# Substitutions in a minibinder against an oomycete LYR domain protein

The binder covered a largely helical surface of the target, a Complex 1 LYR protein domain-containing protein from Oomycota. This surface held a patch of methionines and tyrosines bordered by charged and polar side chains. The 63-residue binder lay against it with two helices and their connecting loop.

Target sequence: MSATGKLKGSVLQLYAQCLRSARRCPQWEQREMMKTYVQMKFRDEMNTQDPDRVRVLLADGREELERMNYYHSVYEAKQREKEAAAKGANTTATGKTKRPDNCPQCHATYPSEQANFCANCGTKRPESA

Starting binder: NKKLKKLIKFLLRFLKKNGVSNAYGIMKYSQLIRILLEYSKKGASEKEFEKALEKAFKEIKKQ

Predicted structure:
């Protein structure tokens, strides 16, 4: 099995991973734009014949995929926080524990009393000091 | 559909011309497609599309 065959398999694997990540975008505009972006970017790669150039493009693509998946995770965590806050409004009214004003991990000040995550490091705000 | 995909390709070319060609930027500026859809319903010219995009792009970039 040739080195070129291994590169082609890696390209196809990355392409599928990128399309799966694009479907995770929460808004229809993002999903459609990201899908088209991925398709166009990989079409350009089809014209590349230099194996060393292909390896560079794969590395760049993998890094970009990692960033996309990171942004998906951040958004999904914020949605879980938002949903928990909406439900917790009834139960928080009975709780009297004071939440810390500073992140226990990086010591950054929370931007508001309602903040549930550190804006600097992403650590979840403790419910009690 | 084919009409939406053409508008998306137009927007992607606009973004690339303005230095945006990565996934983060695509996600940040994806809302601009709504402007293209609105102007497409009006029968707007390519120049009108570009003018509207430039204004909105600058507003989002400031953020």
């Amino acid at each position: 099995m040739s080195a070129t065959g291994k590169l082609k398999g890696s390209v196809l694997q990355l392409y599928a991973q990128c399309l799966r990540s694009a479907r995770r975008c929460p808004q229809w505009e993002q999903r459609e734009m990201m899908k088209t972006y991925v398709q166009m970017k990989f079409r350009d790669e089809m014209n590349t014949q230099d194996p060393d150039r292909v390896r560079v493009l794969l590395a760049d693509g993998r890094e970009e995929l990692e960033r996309m998946n990171y942004y998906h995770s951040v958004y999904e965590a914020k949605q879980r926080e938002k949903e928990a806050a909406a439900k917790g409004a009834n139960t928080t009214a009975t709780g009297k524990t004071k939440r810390p004003d500073n992140c226990p991990q990086c010591h950054a000040t929370y931007p508001s009393e309602q903040a549930n995550f550190c804006a600097n490091c992403g650590t979840k705000r403790p419910e009690s000091a | 559909n084919k009409k939406l995909k053409k508008l998306i390709k137009f927007l992607l070319r606009f973004l690339k011309k303005n230095g945006v060609s990565n996934a983060y930027g695509i996600m940040k500026y994806s809302q601009l497609i709504r402007i293209l859809l609105e102007y497409s319903k009006k029968g707007a010219s390519e120049k009108e599309f570009e003018k509207a995009l430039e204004k909105a792009f600058k507003e989002i970039k400031k953020q």

All structures and binding outcomes were computational estimates, and none was measured. Each variant was made from, and compared with, the best design so far, called the baseline. All substitutions were in the binder, and three-letter names refer to target residues unless marked otherwise.

## The second helix and the methionine patch

The first variant changed isoleucine 26 to leucine and serine 30 to alanine, and was predicted to strengthen binding. Position 26 still packed against Met33, Met34 and Tyr37, and position 30 against Glu29, Gln30 and Met33. With the same partners, the gain may have come from a closer fit or from alanine's preference for helices. Both substitutions entered the baseline.

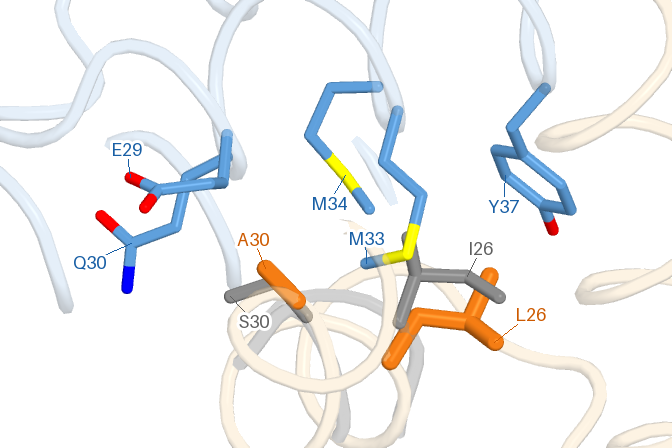
Isoleucine 26 to leucine and serine 30 to alanine near target Gln30, Met33, Met34 and Tyr37, with old side chains gray, new ones orange and target residues blue. The close-ups each come from a single predicted structure, whose polar contacts are dashed; the text counts only contacts that most of the models share.

Changing lysine 5 to arginine, alanine 30 to phenylalanine and arginine 34 to tyrosine lowered predicted affinity sharply. Position 5 kept its hydrogen bond to Gln39, but position 34 lost its salt bridge to Glu29 and its contact with Trp28. The binder also shifted, perhaps to make room for the ring at position 30.

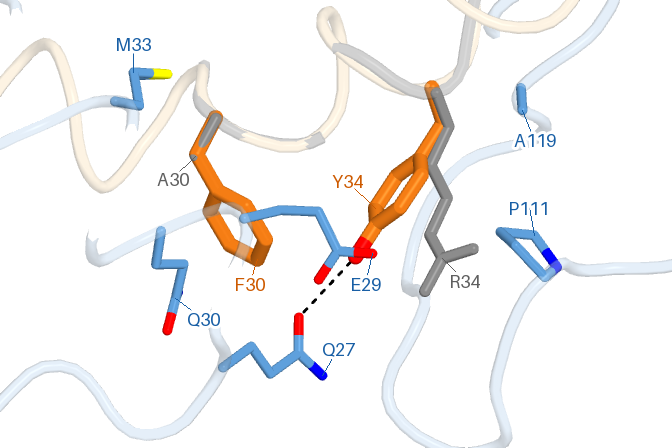
Alanine 30 to phenylalanine and arginine 34 to tyrosine near target Glu29, Gln30 and Met33, with the old binder laid onto the new pose.

A variant combining leucine 26 to glutamine, methionine 27 to phenylalanine and leucine 37 to glutamine was predicted to weaken binding. Positions 26 and 27 both lost Met34, and the backbone hydrogen bond from 27 to Gln30 disappeared. Position 37 only grazed Trp28 in either form, so poorer nonpolar cover of Met34 seemed the likelier cause.

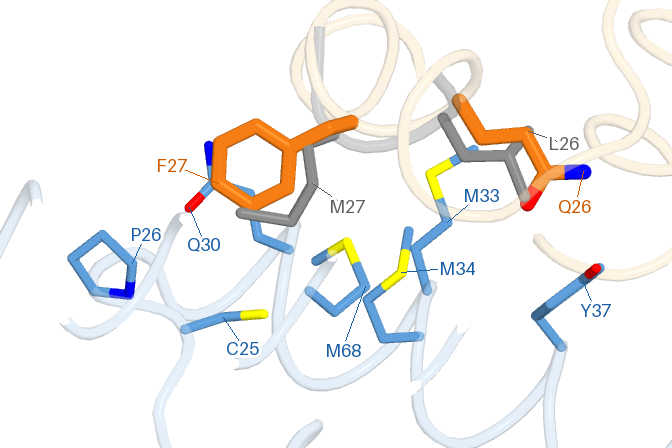
Leucine 26 to glutamine and methionine 27 to phenylalanine among target Gln30, Met33, Met34, Tyr37 and Met68.

## Contacts across both helices and the loop

Together, leucine 4 to isoleucine, asparagine 22 to phenylalanine and isoleucine 33 to leucine were predicted to be harmful. Position 4 lost Glu32, while the new ring reached Met34 and Tyr37 and position 33 added Trp28. The added packing apparently did not offset the loss of two backbone hydrogen bonds, from binder Ser21 to Tyr37 and from binder Ala23 to Glu64.

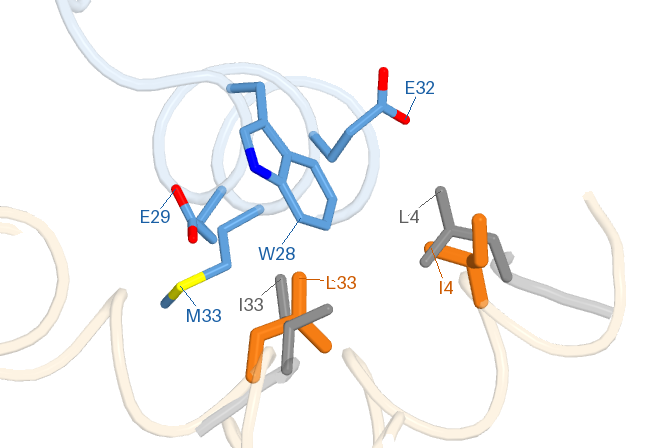
Leucine 4 to isoleucine and isoleucine 33 to leucine near target Trp28, Glu29, Glu32 and Met33.

Predicted affinity was far lower with leucine 12 to glutamine, methionine 27 to threonine and alanine 30 to phenylalanine. The binder could not be placed reliably, so its new contacts were unknown. The leucine had rested on Met33, Thr36 and Tyr37, and the methionine on Met34 and Met68, among others. Polar side chains probably suited these sites poorly, and the phenylalanine may have added crowding.

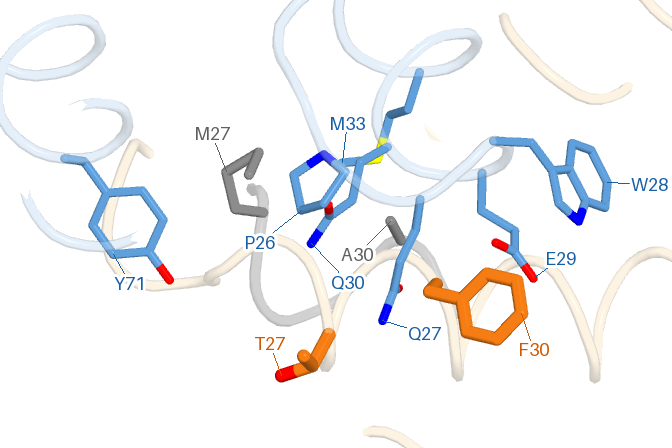
Methionine 27 to threonine and alanine 30 to phenylalanine near target Glu29, Gln30, Met33 and Tyr71, with the variant laid onto the earlier pose.

Isoleucine 8 to threonine, paired with arginine 34 to methionine, was predicted to weaken binding greatly. The smaller, more polar threonine kept Met33 and Thr36 but lost Glu32. The uncharged methionine still touched Glu29, without the salt bridge or the Trp28 contact. Either loss could have been responsible.

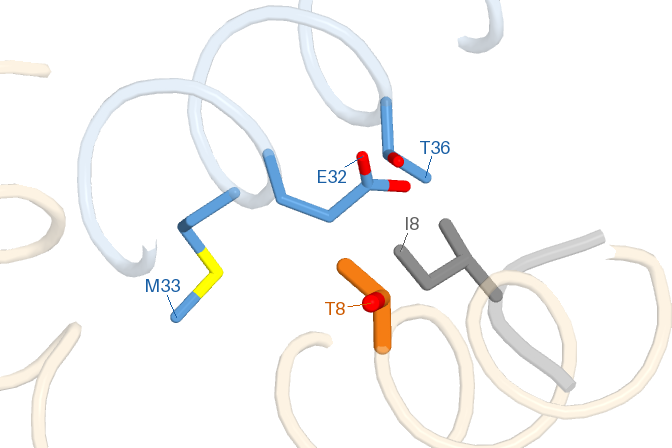
Isoleucine 8 to threonine beside target Glu32, Met33 and Thr36.

Leucine 11 to tyrosine with leucine 12 to glutamine was predicted to be very harmful. No dependable binding position emerged. Position 11 had been only marginally in contact with Met33, whereas position 12 had sat on the nonpolar patch. Both variants with glutamine at 12 had lost a defined pose, suggesting a need for a hydrophobic residue there, though neither tested it alone.

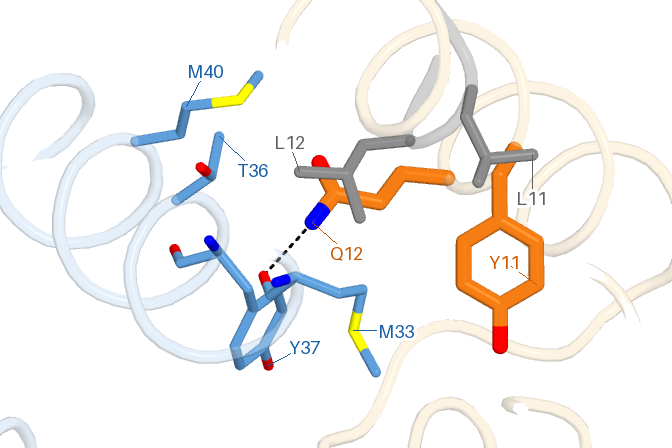
Leucine 11 to tyrosine and leucine 12 to glutamine near target Met33, Thr36, Tyr37 and Met40.

Changing alanine 23 to asparagine and arginine 34 to serine gave lower predicted affinity. The asparagine hydrogen-bonded to the Glu64 backbone but gave up the alanine's packing against Tyr37, Glu64 and Met68. The serine hydrogen-bonded to Glu29 in place of the salt bridge and lost Trp28. These polar contacts appeared to be an inadequate exchange.

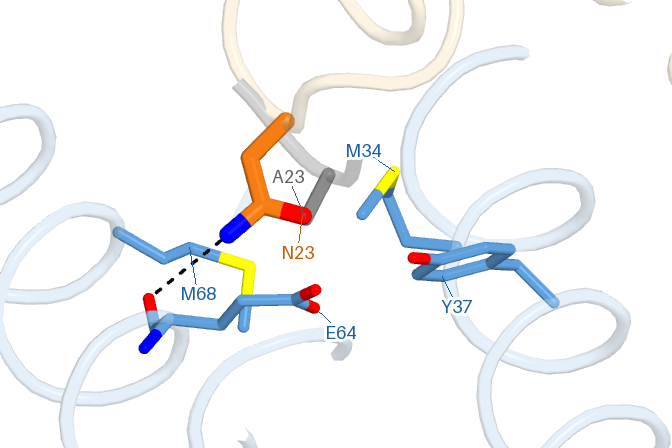
Alanine 23 to asparagine near target Met34, Tyr37, Glu64 and Met68.

Leucine 26 to histidine and alanine 30 to glycine were together predicted to weaken binding severely. Like glutamine before it, histidine kept Met33 and Tyr37 but lost Met34. Glycine made only faint contact with the three residues that alanine had packed against, and its flexibility may also have loosened the helix.

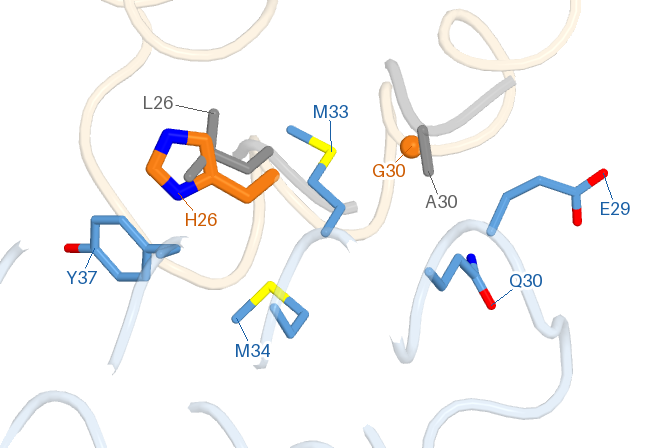
Leucine 26 to histidine and alanine 30 to glycine facing target Glu29, Gln30, Met33, Met34 and Tyr37.

## The loop and the length of the second helix

Predicted affinity was higher with asparagine 22 to lysine, tyrosine 24 to isoleucine and methionine 27 to isoleucine. The asparagine had only brushed Tyr37 and Glu64, whereas the lysine formed a salt bridge with Glu64, despite lying near the like-charged Lys41. Position 24 went from a marginal contact with Met68 to packing on Met68 and Tyr71. Position 27 gained Tyr71 while losing Cys25 and its backbone hydrogen bond to Gln30. The charge pair and the wider nonpolar cover could both have helped, and all three substitutions were carried into the new baseline.

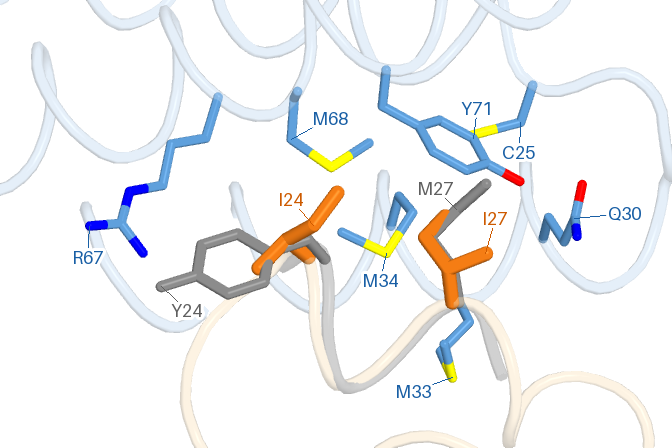
Tyrosine 24 to isoleucine and methionine 27 to isoleucine near target Gln30, Met34, Met68 and Tyr71.

Glutamate 38 to alanine with tyrosine 39 to glutamate was predicted to be strongly harmful. Neither position made lasting contact with the target before or after, so direct contacts did not explain the result. The distant salt bridge from binder Lys22 to Glu64 was lost, possibly through a change in the binder's own packing.

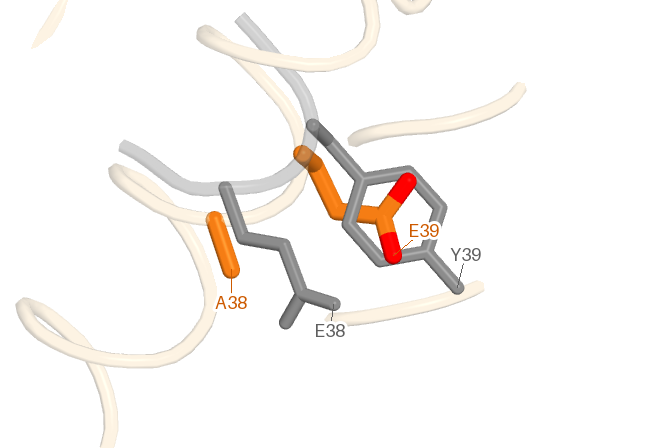
Glutamate 38 to alanine and tyrosine 39 to glutamate, with the old binder laid onto the new pose and no target residue close enough to draw.

The combination of asparagine 1 to serine, isoleucine 27 to methionine and serine 40 to lysine was predicted to be harmless but no improvement, and was not kept. Positions 1 and 40 had no stable target contacts. The methionine retained all the isoleucine's partners and added Cys25, suggesting that either residue suited position 27.

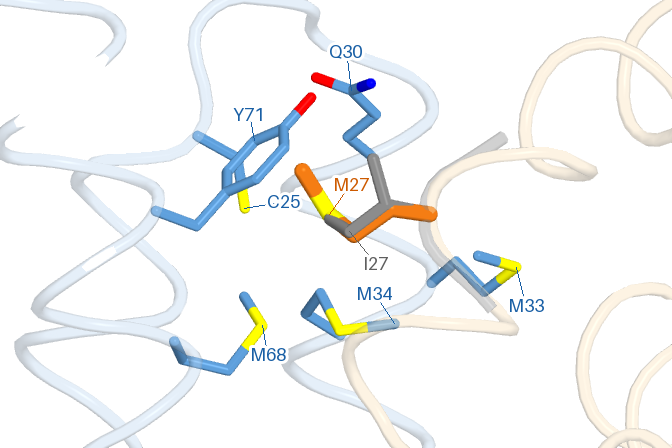
Isoleucine 27 to methionine among target Cys25, Gln30, Met34, Met68 and Tyr71.

## The rim and center of the interface

Lysine 9 to glutamate with leucine 37 to lysine left predicted affinity about the same, and the baseline stood. The glutamate kept the Met40 contact and gained a salt bridge to Arg43, while position 37 lost Trp28. The two effects may have cancelled, or both may have been small.

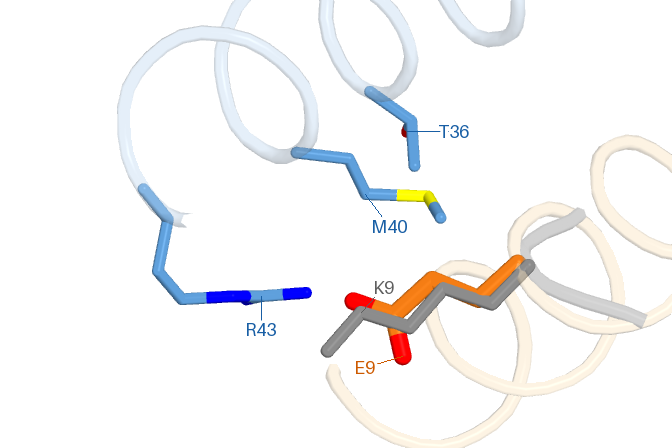
Lysine 9 to glutamate near target Thr36, Met40 and Arg43.

Lysine 22 to phenylalanine, isoleucine 27 to methionine and isoleucine 33 to leucine were jointly predicted to weaken binding. The Glu64 salt bridge disappeared, position 27 lost Met68 and Tyr71, and position 33 exchanged Met33 for Trp28. Because methionine at 27 had been tolerated earlier, the other two substitutions were the likelier causes.

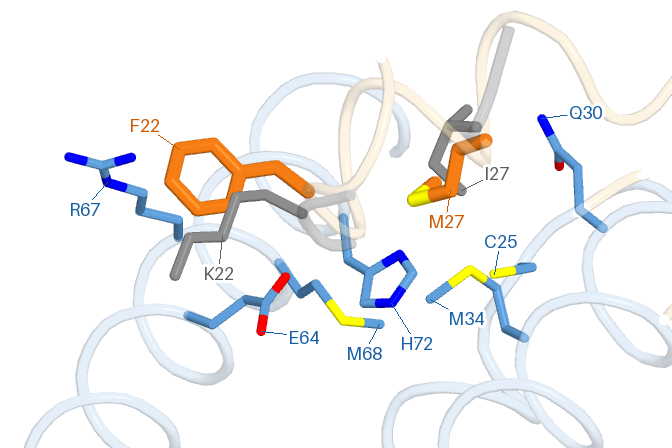
Lysine 22 to phenylalanine and isoleucine 27 to methionine near target Cys25, Met34, Glu64 and Met68.

With lysine 9 to glutamate, alanine 23 to tryptophan and isoleucine 33 to methionine, predicted affinity fell steeply. The binder adopted a different pose, in which position 9 lost Met40 and position 33 moved from Glu29 toward Gln30 and Met34. The tryptophan lay against Tyr37 and Lys41, without the alanine's Met68 contact or backbone hydrogen bond to Glu64. It was probably too bulky for the original site.

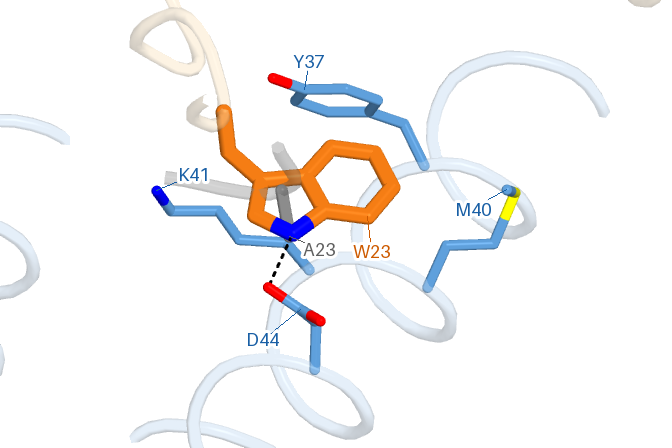
Alanine 23 to tryptophan near target Tyr37, Met40 and Lys41, with the old binder laid onto the new pose.

Isoleucine 8 to valine and alanine 30 to valine were together predicted to weaken binding substantially. The shorter side chain at 8 lost Glu32, as threonine had. Position 30 lost all three partners and only skimmed Met34, and the salt bridge from binder Lys22 to Glu64 broke. A branched side chain may have fitted poorly where alanine had sat close to the target.

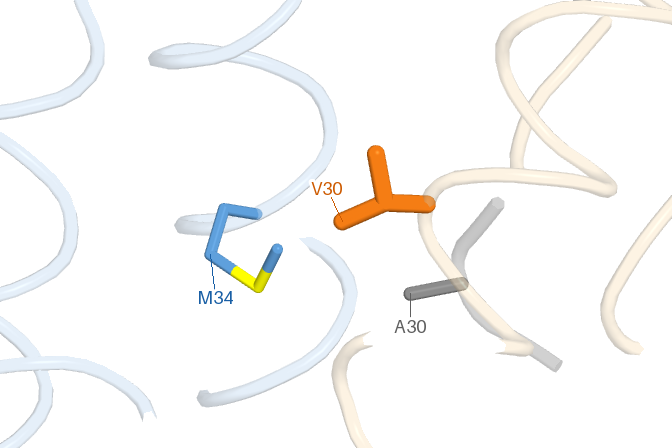
Isoleucine 8 to valine and alanine 30 to valine are the substitutions in this variant, with the close-up showing the latter near target Met34 and the old binder laid onto the new pose.

## The assembled interface

The best design differed from the start by Lys22, Ile24, Leu26, Ile27 and Ala30, all in the binder. Its predicted affinity was far higher than that of the start, and its interface was modelled with confidence.

Final binder: NKKLKKLIKFLLRFLKKNGVSKAIGLIKYAQLIRILLEYSKKGASEKEFEKALEKAFKEIKKQ

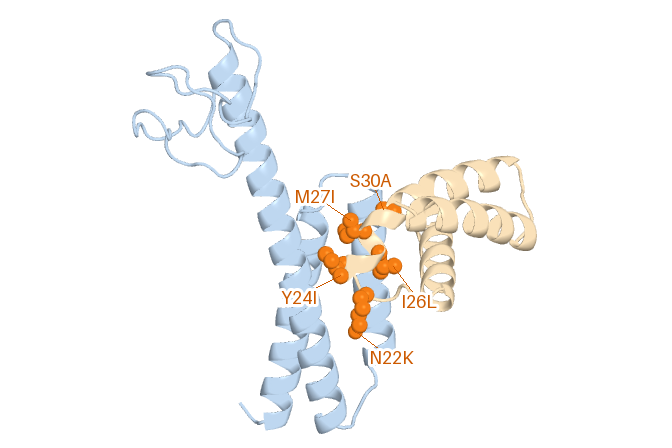
The whole final complex, with the target pale blue, the binder pale orange and the side chains that differ from the start as orange spheres.

Because every variant combined substitutions, the preferences of individual positions remained inferences. The predictions favored nonpolar cover of the target's Met33, Met34, Tyr37, Met68 and Tyr71, supplied by isoleucine at binder positions 8 and 24, leucine at 12 and 26, and isoleucine or methionine at 27. They favored alanine at the close approaches of positions 23 and 30, and isoleucine at 33. At the rim, they favored positive side chains at 22 and 34, paired with Glu64 and Glu29, along with the loop's backbone hydrogen bond to Tyr37 and that of position 23 to Glu64.

The predictions argued against polar residues at 12 and 26, shorter ones at 8, bulky ones at 23 or 30, glycine at 30 and removal of arginine at 34. They also favored preserving binder Glu38 and Tyr39, although neither made steady contact with the target.